# Fitting a nanobody to a greasy helical surface

How does a small binder grip a patch of helices where leucine, valine and methionine lie beside charged side chains? It must cover the oily surface without leaving charges buried and unpaired. Here a nanobody faces that problem on a glycosyltransferase subfamily 4-like N-terminal domain-containing protein from a Gammaproteobacteria bacterium.

Target sequence: MKIGQIFLDLSASSSDERFIELVAALAEQGVEQHVLVAGARLARRLADIPKVWVGPVVLTPVMAYCLMPDVDLVHVHEIRSGQAGLLLTLTRSIPFVITASRDQARQRNPISRSVFRRAARTIASNGSTPSAALAEKHRRIYAETVTAWRRGLR

Starting nanobody: QVQLVESGGGLVQAGGSLRLSCAASGRTFSRYTFGWFRQAPGKERDIVAAIGYRDGGTYYADSVKGRFTISRDNAKNTVYLQMNSLKPEDTAVYYCNAVYLSEESGILLNSWGQGTQVTVSS

Modelled complex:
Amino acid sequence: MKIGQIFLDLSASSSDERFIELVAALAEQGVEQHVLVAGARLARRLADIPKVWVGPVVLTPVMAYCLMPDVDLVHVHEIRSGQAGLLLTLTRSIPFVITASRDQARQRNPISRSVFRRAARTIASNGSTPSAALAEKHRRIYAETVTAWRRGLR
Amino acid sequence: QVQLVESGGGLVQAGGSLRLSCAASGRTFSRYTFGWFRQAPGKERDIVAAIGYRDGGTYYADSVKGRFTISRDNAKNTVYLQMNSLKPEDTAVYYCNAVYLSEESGILLNSWGQGTQVTVSS
């Protein structure tokens, strides 16, 4: 199973660390990942992880959409990258899941509403460091989502 | 929104070349991201190539990398797909796609052309 990861956040280094830990833990569980990020330092750190392909640095959701290879599912890590998820679903029939805080899920602007309506699953962010158990939970969500999508269940 | 018209399809022998054109009408051509997709009978529509609007970033499916080249001419409002070393497996209807996404306003426009048939015989 191939998972696309899109992380366009350029803010705090703690967000980068949590993302790296999730990607690494998923890779240890045998998940093949194609990763597109906006941070050049983040991209370099991810490149050392086995079973992880790191694409060119991308600064916009449209570029992330253009550069995402064929994958079974995309995991987007904020509303901005959720726009890439929308494009991938609408044009290439690739489902997406989104990690969002409660505040992000409550936003009412047109992009947020479209993203959350079209996401196959929403994963609550809780700010804690990902663990092997949390990575296993993500892997289960990915597998369930791909299975339901292929059956036409959305 | 933009209207898209593909042309340049046809019948060609294996090893041959074709150039597909996608003429776009409407405003803001330079702000659109364009893609070429193809659909063989009984199969899903697959991405072939895409070209961004700012950095000129390009994407190619592995099956066409090195053989196909996507390009755009903003002066002529046209997107091209140069297809070389054609194989029977490249036989499909080829569709032009245009996507516009304004991060400032949240406007999303997604347009498809009517498609042009490409048939590669052995």
């Amino acid at each position: 199973m191939k998972i696309g990861q899109i992380f366009l956040d350029l803010s705090a280094s703690s967000s980068d660390e949590r993302f790296i830990e999730l990607v690494a833990a998923l890779a240890e569980q045998g998940v093949e990942q194609h990763v597109l990020v906006a941070g050049a330092r983040l991209a370099r750190r991810l490149a050392d992880i086995p079973k992880v392909w790191v694409g060119p640095v991308v600064l916009t959701p449209v570029m992330a959409y253009c550069l995402m290879p064929d994958v079974d599912l995309v995991h987007v890590h904020e509303i901005r990258s959720g726009q890439a998820g929308l494009l991938l679903t609408l044009t290439r029939s690739i489902p997406f899941v989104i990690t969002a805080s409660r505040d992000q899920a409550r936003q009412r602007n047109p992009i947020s509403r479209s993203v959350f309506r079209r996401a196959a699953r929403t994963i609550a962010s809780n700010g804690s460091t990902p663990s092997a158990a949390l990575a296993e939970k993500h892997r289960r969500i990915y597998a369930e989502t791909v299975t339901a999508w292929r059956r036409g269940l959305r | 929104q933009v209207q898209l018209v593909e042309s340049g399809g046809g019948l060609v022998q294996a090893g041959g070349s074709l150039r597909l054109s996608c003429a776009a009408s409407g405003r803001t051509f330079s702000r659109y991201t364009f893609g070429w997709f193809r659909q063989a009978p009984g199969k899903e529509r697959d991405i072939v190539a895409a070209i961004g609007y700012r950095d000129g970033g390009t994407y190619y499916a592995d099956s066409v990398k090195g053989r196909f080249t996507i390009s755009r001419d903003n002066a002529k409002n046209t997107v091209y797909l140069q297809m070389n070393s054609l194989k029977p497996e490249d036989t499909a209807v080829y569709y032009c796609n245009a996507v516009y996404l304004s991060e400032e306003s949240g406007i999303l426009l997604n347009s498809w052309g009517q498609g042009t048939q490409v048939t590669v015989s052995s």

All structures and binding outcomes here are computed predictions, not laboratory measurements. Numbering runs sequentially along each chain rather than following an antibody scheme.

At the start, the binder's CDR3 loop lays V99, L101 and L108 against the helices, while its E103 forms a salt bridge with target R80. CDR1, CDR2 and the framework also touch the site. Each trial makes substitutions in the working design, the best nanobody so far, and is compared with it.

## Trial 1: Y59->L

Q: Does Y59->L make the nanobody a weaker predicted binder?

A: Yes, weaker. In CDR2, Y59 rests against target C66, L67 and P69, and with leucine the binder cannot be placed reliably. The broad ring probably covers surface that a smaller side chain cannot.

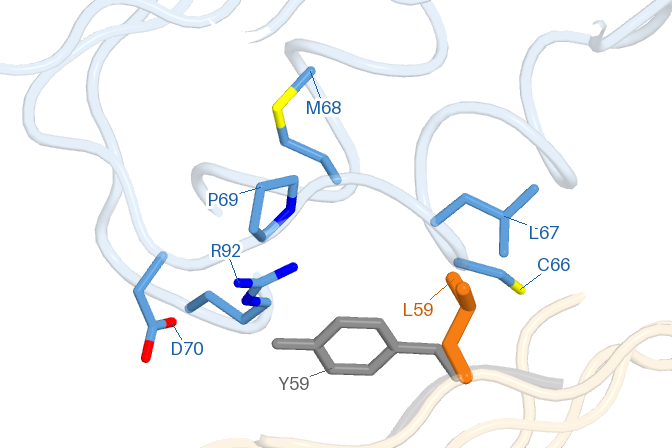
Y59->L is overlaid on the earlier pose near target C66, L67 and P69, with the old side chain gray, the new one orange and target residues blue. The close-ups each come from a single predicted structure, whose polar contacts are dashed; the description keeps to bonds found in a majority of the models.

## Trial 2: T33->F, Y59->L, N110->K

Q: Might the T33->F, Y59->L and N110->K variant be expected to bind more poorly?

A: Yes, poorer binding is expected. T33 in CDR1 meets target V62, and N110 in CDR3 grazes target L90 and T91. No dependable arrangement emerges, but Y59->L already hurts alone, so the added bulk and charge cannot be judged.

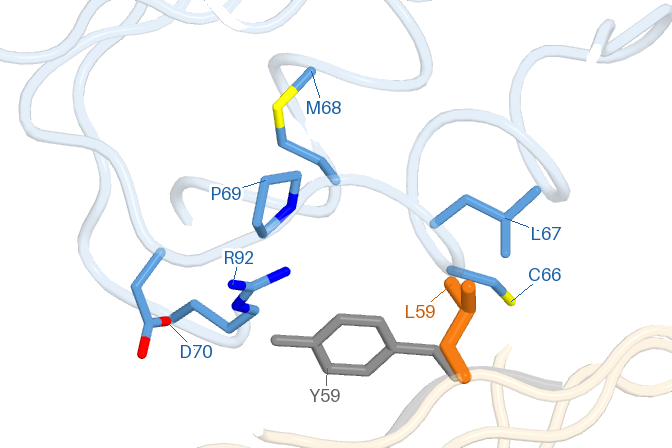
Y59->L is superimposed on the earlier pose beside target C66, L67 and P69.

## Trial 3: G52->P, G106->M, L108->R

Q: Are G52->P, G106->M and L108->R harmful or helpful to the modelled complex?

A: Harmful. The two glycines make little or no contact, whereas L108 lies against target L87. The variant's placement is uncertain. A charge facing leucine is a plausible cause, though replacing glycines could also strain the loops.

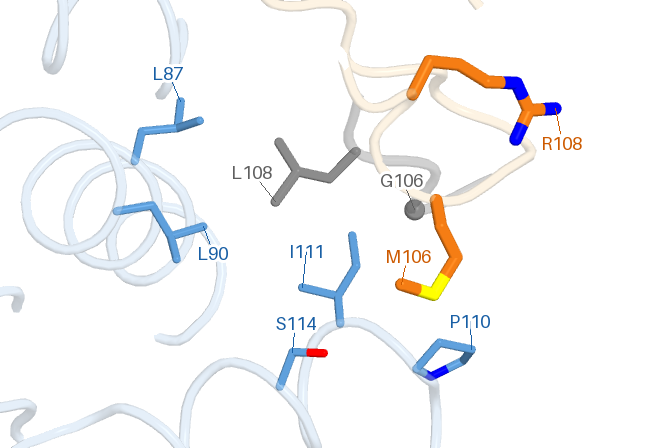
L108->R and G106->M are overlaid on the earlier pose near target L87, L90 and I111.

## Trial 4: R31->L

Q: Does R31->L give better predicted affinity than the working design has?

A: Yes, better, and it is kept. Neither side chain at this CDR1 position steadily touches the target, so direct contacts do not explain the gain. Elsewhere, binder Y59 trades its contact with target L67 for a hydrogen bond to target D70.

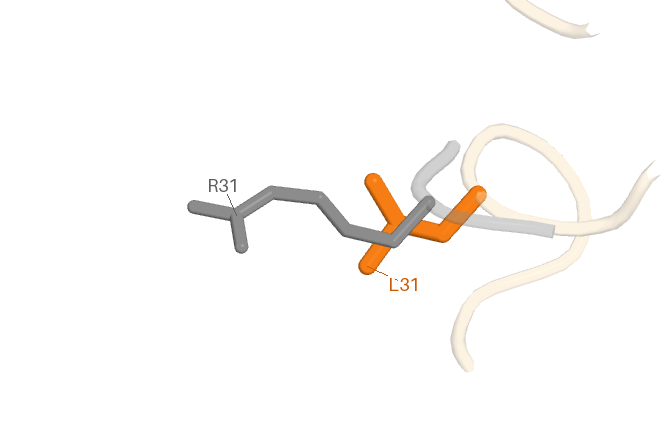
R31->L is shown with no target residue close enough to draw.

## Trial 5: T33->S

Q: Does T33->S weaken predicted binding?

A: Yes, greatly. In the working design T33 now leans on target Y65, and serine leaves the complex poorly defined. Serine keeps the hydroxyl but lacks a methyl group, which seems to matter in these particular surroundings.

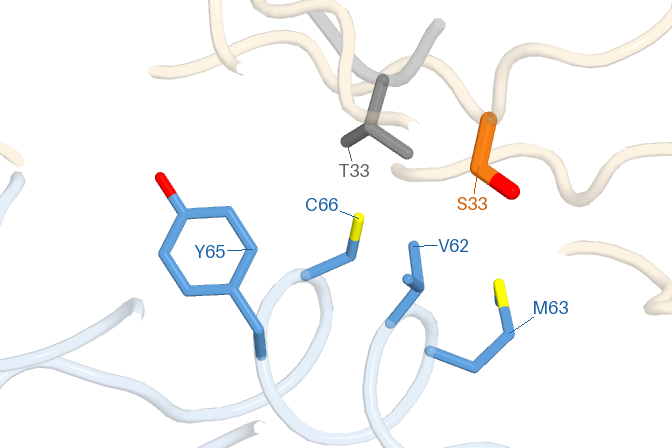
T33->S appears beside target V62, Y65 and C66.

## Trial 6: L101->D

Q: Might the L101->D variant be expected to bind less well?

A: Yes, far poorer binding is expected. Binder L101 nestles among target P61, V62 and Q83, and aspartate yields no trustworthy fit. Pulling a carboxylate out of water into this largely nonpolar spot is probably costly.

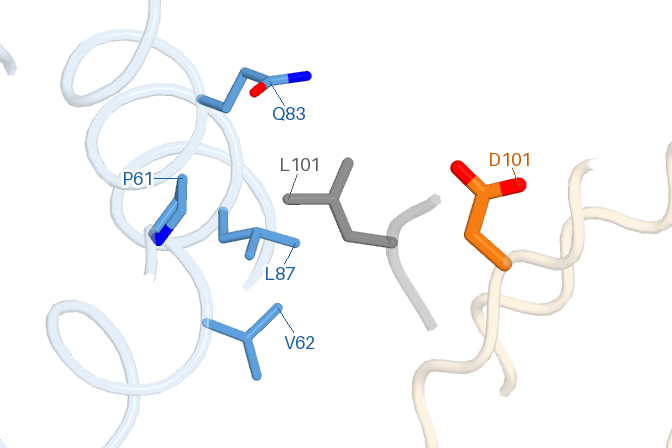
L101->D is laid onto the earlier pose near target P61, V62 and Q83.

## Trial 7: G106->L, L108->V

Q: Do G106->L and L108->V harm or help the predicted complex?

A: They harm it badly. Binder G106 brushes target Q83 and I111, while L108 reaches target L87 and L90. The variant has no clear position. Valine may be too short, or the new leucine may crowd the loop.

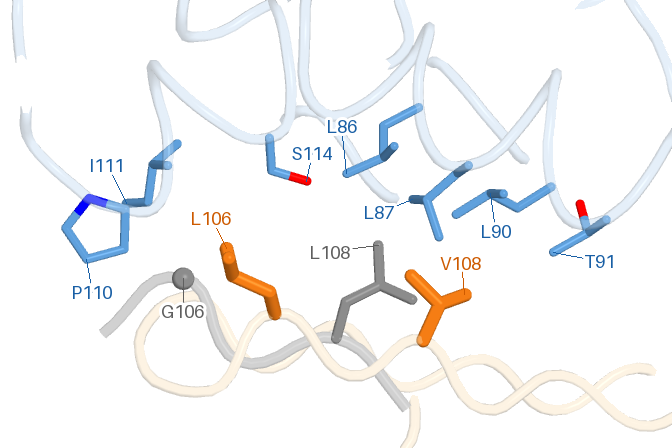
L108->V and G106->L are shown with target L87, L90 and I111.

## Trial 8: T28->A, T33->S, G52->F

Q: Do T28->A, T33->S and G52->F improve on the working design's computed affinity?

A: Yes, and all three carry forward. Where G52 only grazed target C66, F52 spreads across target V62, M63 and C66, a nonpolar patch suited to an aromatic ring. Binder position 33 leaves target Y65 and just skims V62, while position 28 still makes no steady contact.

The nanobody also shifts. Its E44 meets target D70, Y59 moves from target P69 to L67, and N97 hydrogen-bonds to target Y65. Framework F37 and I47 release target T91 and R92, respectively. The ring may drive the gain and make serine tolerable, but its effect is not isolated.

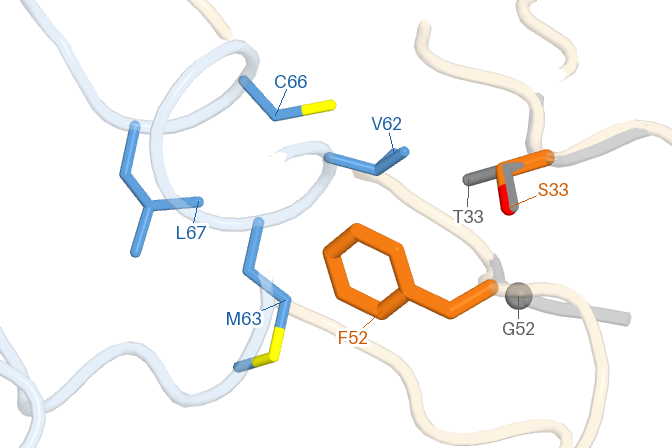
G52->F and T33->S appear near target V62, M63 and C66, with the old binder laid onto the new pose.

## Trial 9: F52->I, Y59->V, L108->K

Q: Do F52->I, Y59->V and L108->K make a weaker binder in the prediction?

A: Yes, much weaker. The binder loses the rings covering target V62, M63, C66 and L67, and gains a charge where L108 met target L86 and L87. Any of these could explain why no convincing complex forms.

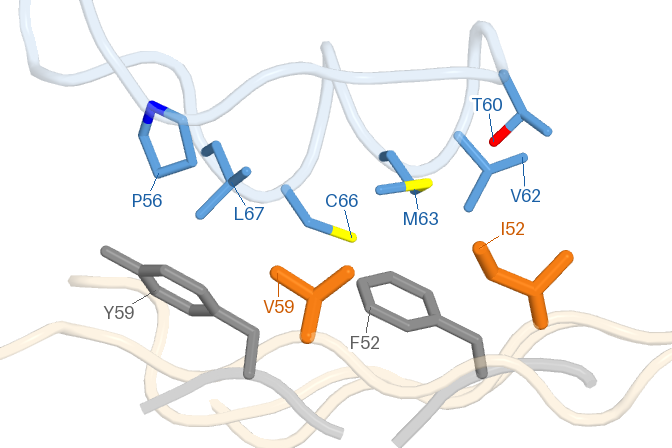
F52->I and Y59->V are drawn beside target M63, C66 and L67.

## Trial 10: F52->N, N97->S

Q: Should we expect poorer binding with F52->N and N97->S?

A: Yes, far poorer. Asparagine offers a polar amide to the greasy patch F52 covered, and serine may be too short to keep N97's hydrogen bond to target Y65. Both explanations are tentative, since the variant's position is unresolved.

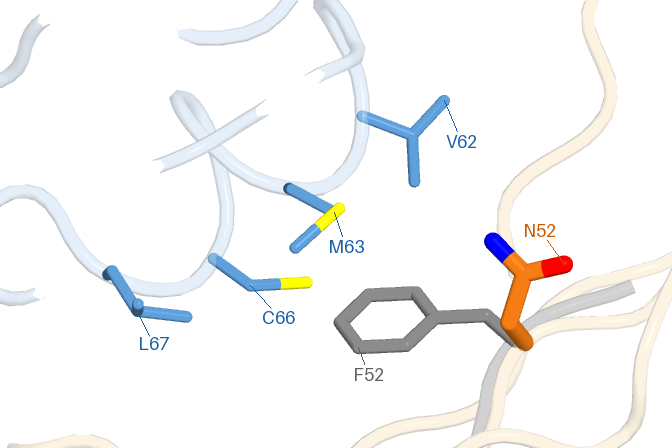
F52->N is overlaid on the earlier pose near target V62, M63 and C66.

## Trial 11: F52->G, E103->D, L108->A

Q: Are F52->G, E103->D and L108->A harmful or helpful to the computed complex?

A: Very harmful. All three shorten side chains that touch the target, and no reliable fit remains. Glycine and alanine remove nonpolar bulk, while aspartate keeps the charge but may struggle to reach target R80.

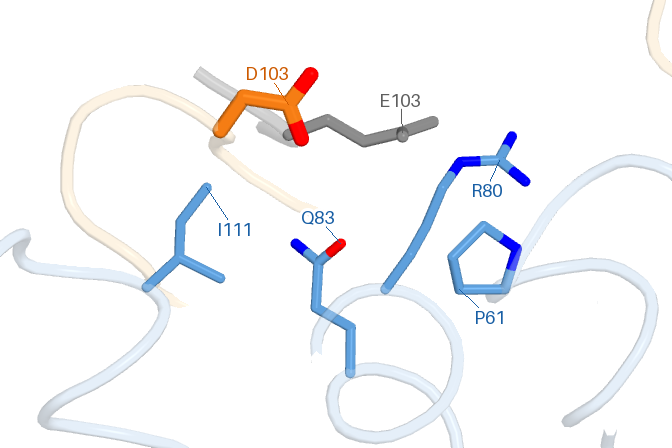
E103->D is shown with target P61, R80 and Q83.

## Trial 12: Y59->P, L108->A

Q: Do Y59->P and L108->A raise predicted affinity above the working design's?

A: No, it falls sharply. Proline still meets target L67, but alanine holds only target L86 and loses L87. Binder E44 and V99 also let go of target D70 and V62, respectively, suggesting a broadly loosened interface.

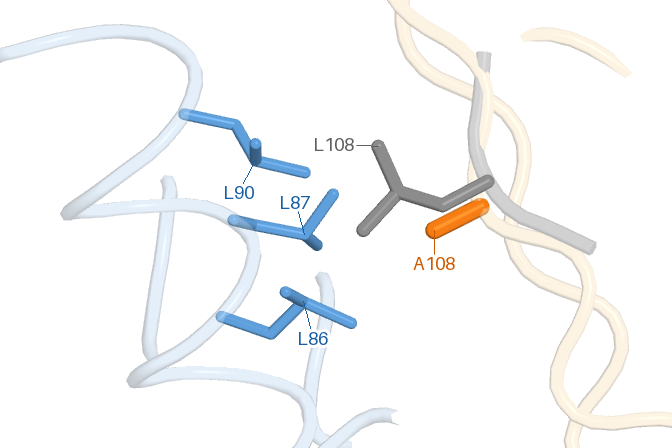
L108->A appears beside target L86, L87 and L90.

## Trial 13: G56->L, L108->I

Q: Do G56->L and L108->I make the nanobody a weaker predicted binder?

A: No, a stronger one, and both are kept. In CDR2, L56 lightly touches target T60 and M63, where glycine had no steady contact. I108 preserves the contacts with target L86 and L87, and binder Y59 gains target P56. Wider nonpolar coverage may explain the shared gain.

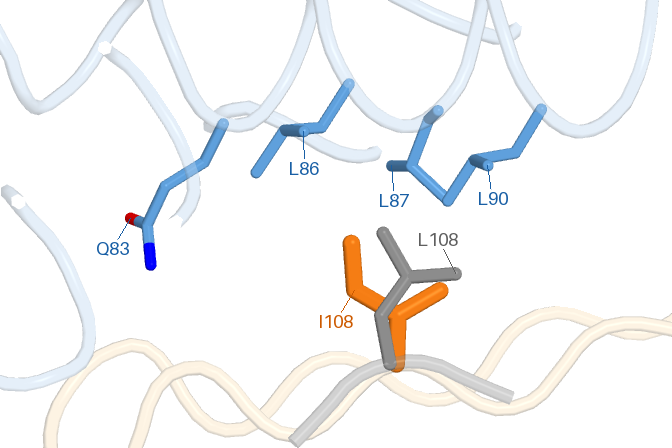
L108->I is drawn with target L86, L87 and L90.

## Trial 14: A50->S, F52->L

Q: Might the A50->S and F52->L variant be expected to bind more poorly?

A: Yes, poorer binding is expected. The binder shifts, and position 50 leaves target C66 to hydrogen-bond with the backbone of target T91. L52 meets target Y65 and C66, giving up V62 and M63. Binder S33, I47 and Y53 gain contacts, but these apparently cannot offset the losses at positions 44, 52 and 59.

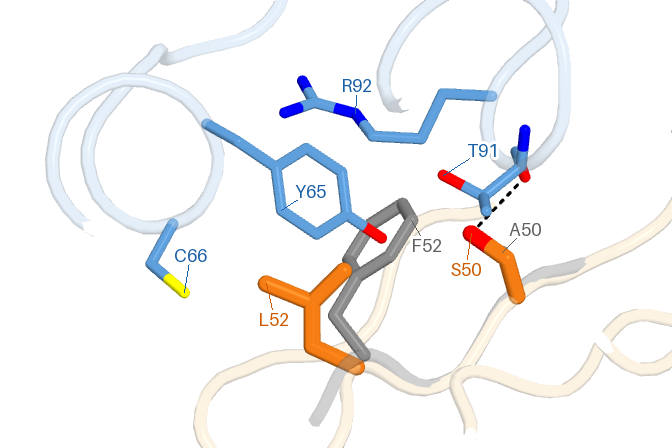
F52->L and A50->S appear near target Y65, C66 and T91, with the old binder laid onto the new pose.

## Trial 15: S102->N

Q: Is S102->N harmful or helpful to the modelled complex?

A: Neither; it is roughly neutral and is not kept. Both small polar side chains merely brush target Q83. Neighboring binder E103 gains a backbone hydrogen bond with that residue, without evident benefit.

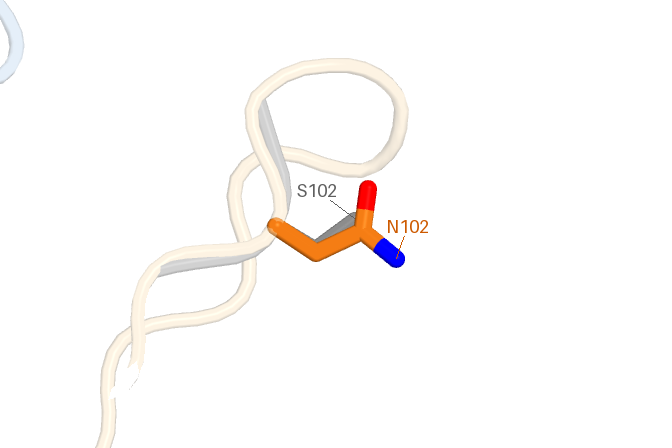
S102->N is shown with no target residue near enough to draw.

## Trial 16: S105->T, I107->E, N110->A

Q: Do S105->T, I107->E and N110->A give better computed affinity than the working design has?

A: Yes, better, and all three CDR3 substitutions stay. Position 105 still grazes target I111, position 107 has no steady partner, and A110 touches target T91 more lightly than asparagine did. The contacts do not explain the improvement.

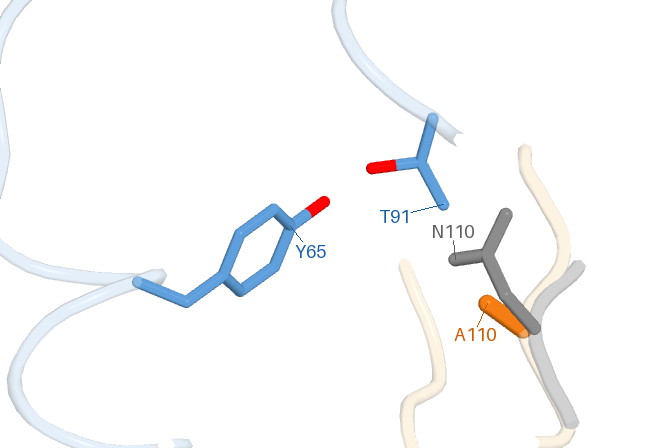
N110->A appears beside target Y65 and T91.

## Trial 17: F52->Y, L56->I, Y59->A

Q: Do F52->Y, L56->I and Y59->A weaken predicted binding?

A: Yes, greatly. Y52 still covers target M63 and C66, but I56 loses the hold L56 had on target M63. A59 abandons target P56 and scarcely reaches L67. These losses probably outweigh a new contact between binder I47 and target C66.

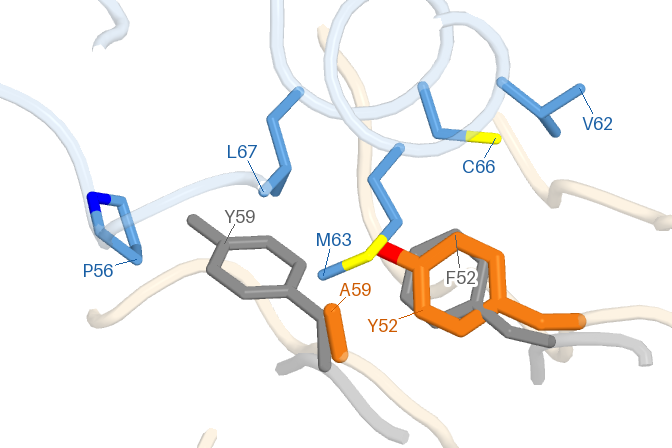
F52->Y and Y59->A are shown with target P56, M63, C66 and L67.

## What this target wants

The best design comes from trial 16 and is predicted to bind far better than the start. It carries T28->A, R31->L, T33->S, G52->F, G56->L, S105->T, I107->E, L108->I and N110->A.

Final nanobody: QVQLVESGGGLVQAGGSLRLSCAASGRAFSLYSFGWFRQAPGKERDIVAAIFYRDLGTYYADSVKGRFTISRDNAKNTVYLQMNSLKPEDTAVYYCNAVYLSEETGEILASWGQGTQVTVSS

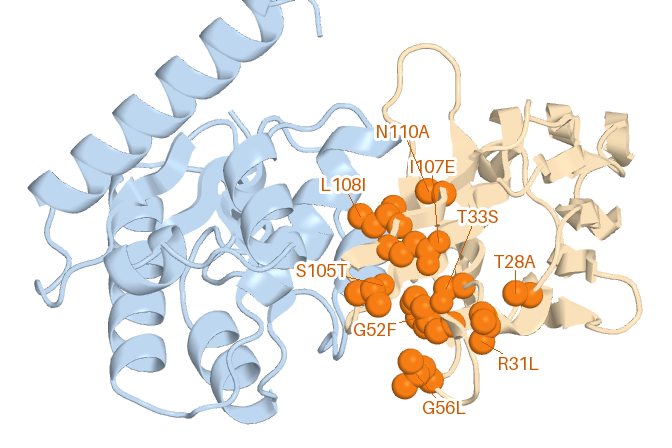
The final complex shows the target in pale blue and the binder in pale orange, with side chains that differ from the start as orange spheres.

The predictions favor two hydrophobic clusters on the binder. In CDR2, aromatic F52 and Y59, joined by L56, cover target P56, M63, C66 and L67. In CDR3, aliphatic V99, L101 and I108 cover target P61, V62, Y65, L86 and L87.

Polar partners complete the modelled interface. The binder's acidic E44 and E103 pair with target K2 and R80, respectively, and its N97 hydrogen-bonds to target Y65. Framework R45 and W112 add hydrogen bonds, each involving backbone, with target D70 and T91.

The predictions disfavor a smaller side chain at binder position 59 and an acid at 101. Variants that remove the ring at 52, or shrink or charge 108, also fare poorly, although those substitutions always come with others. Overall, the computed results favor ample nonpolar side chains over the helices, with charges facing water or an oppositely charged partner.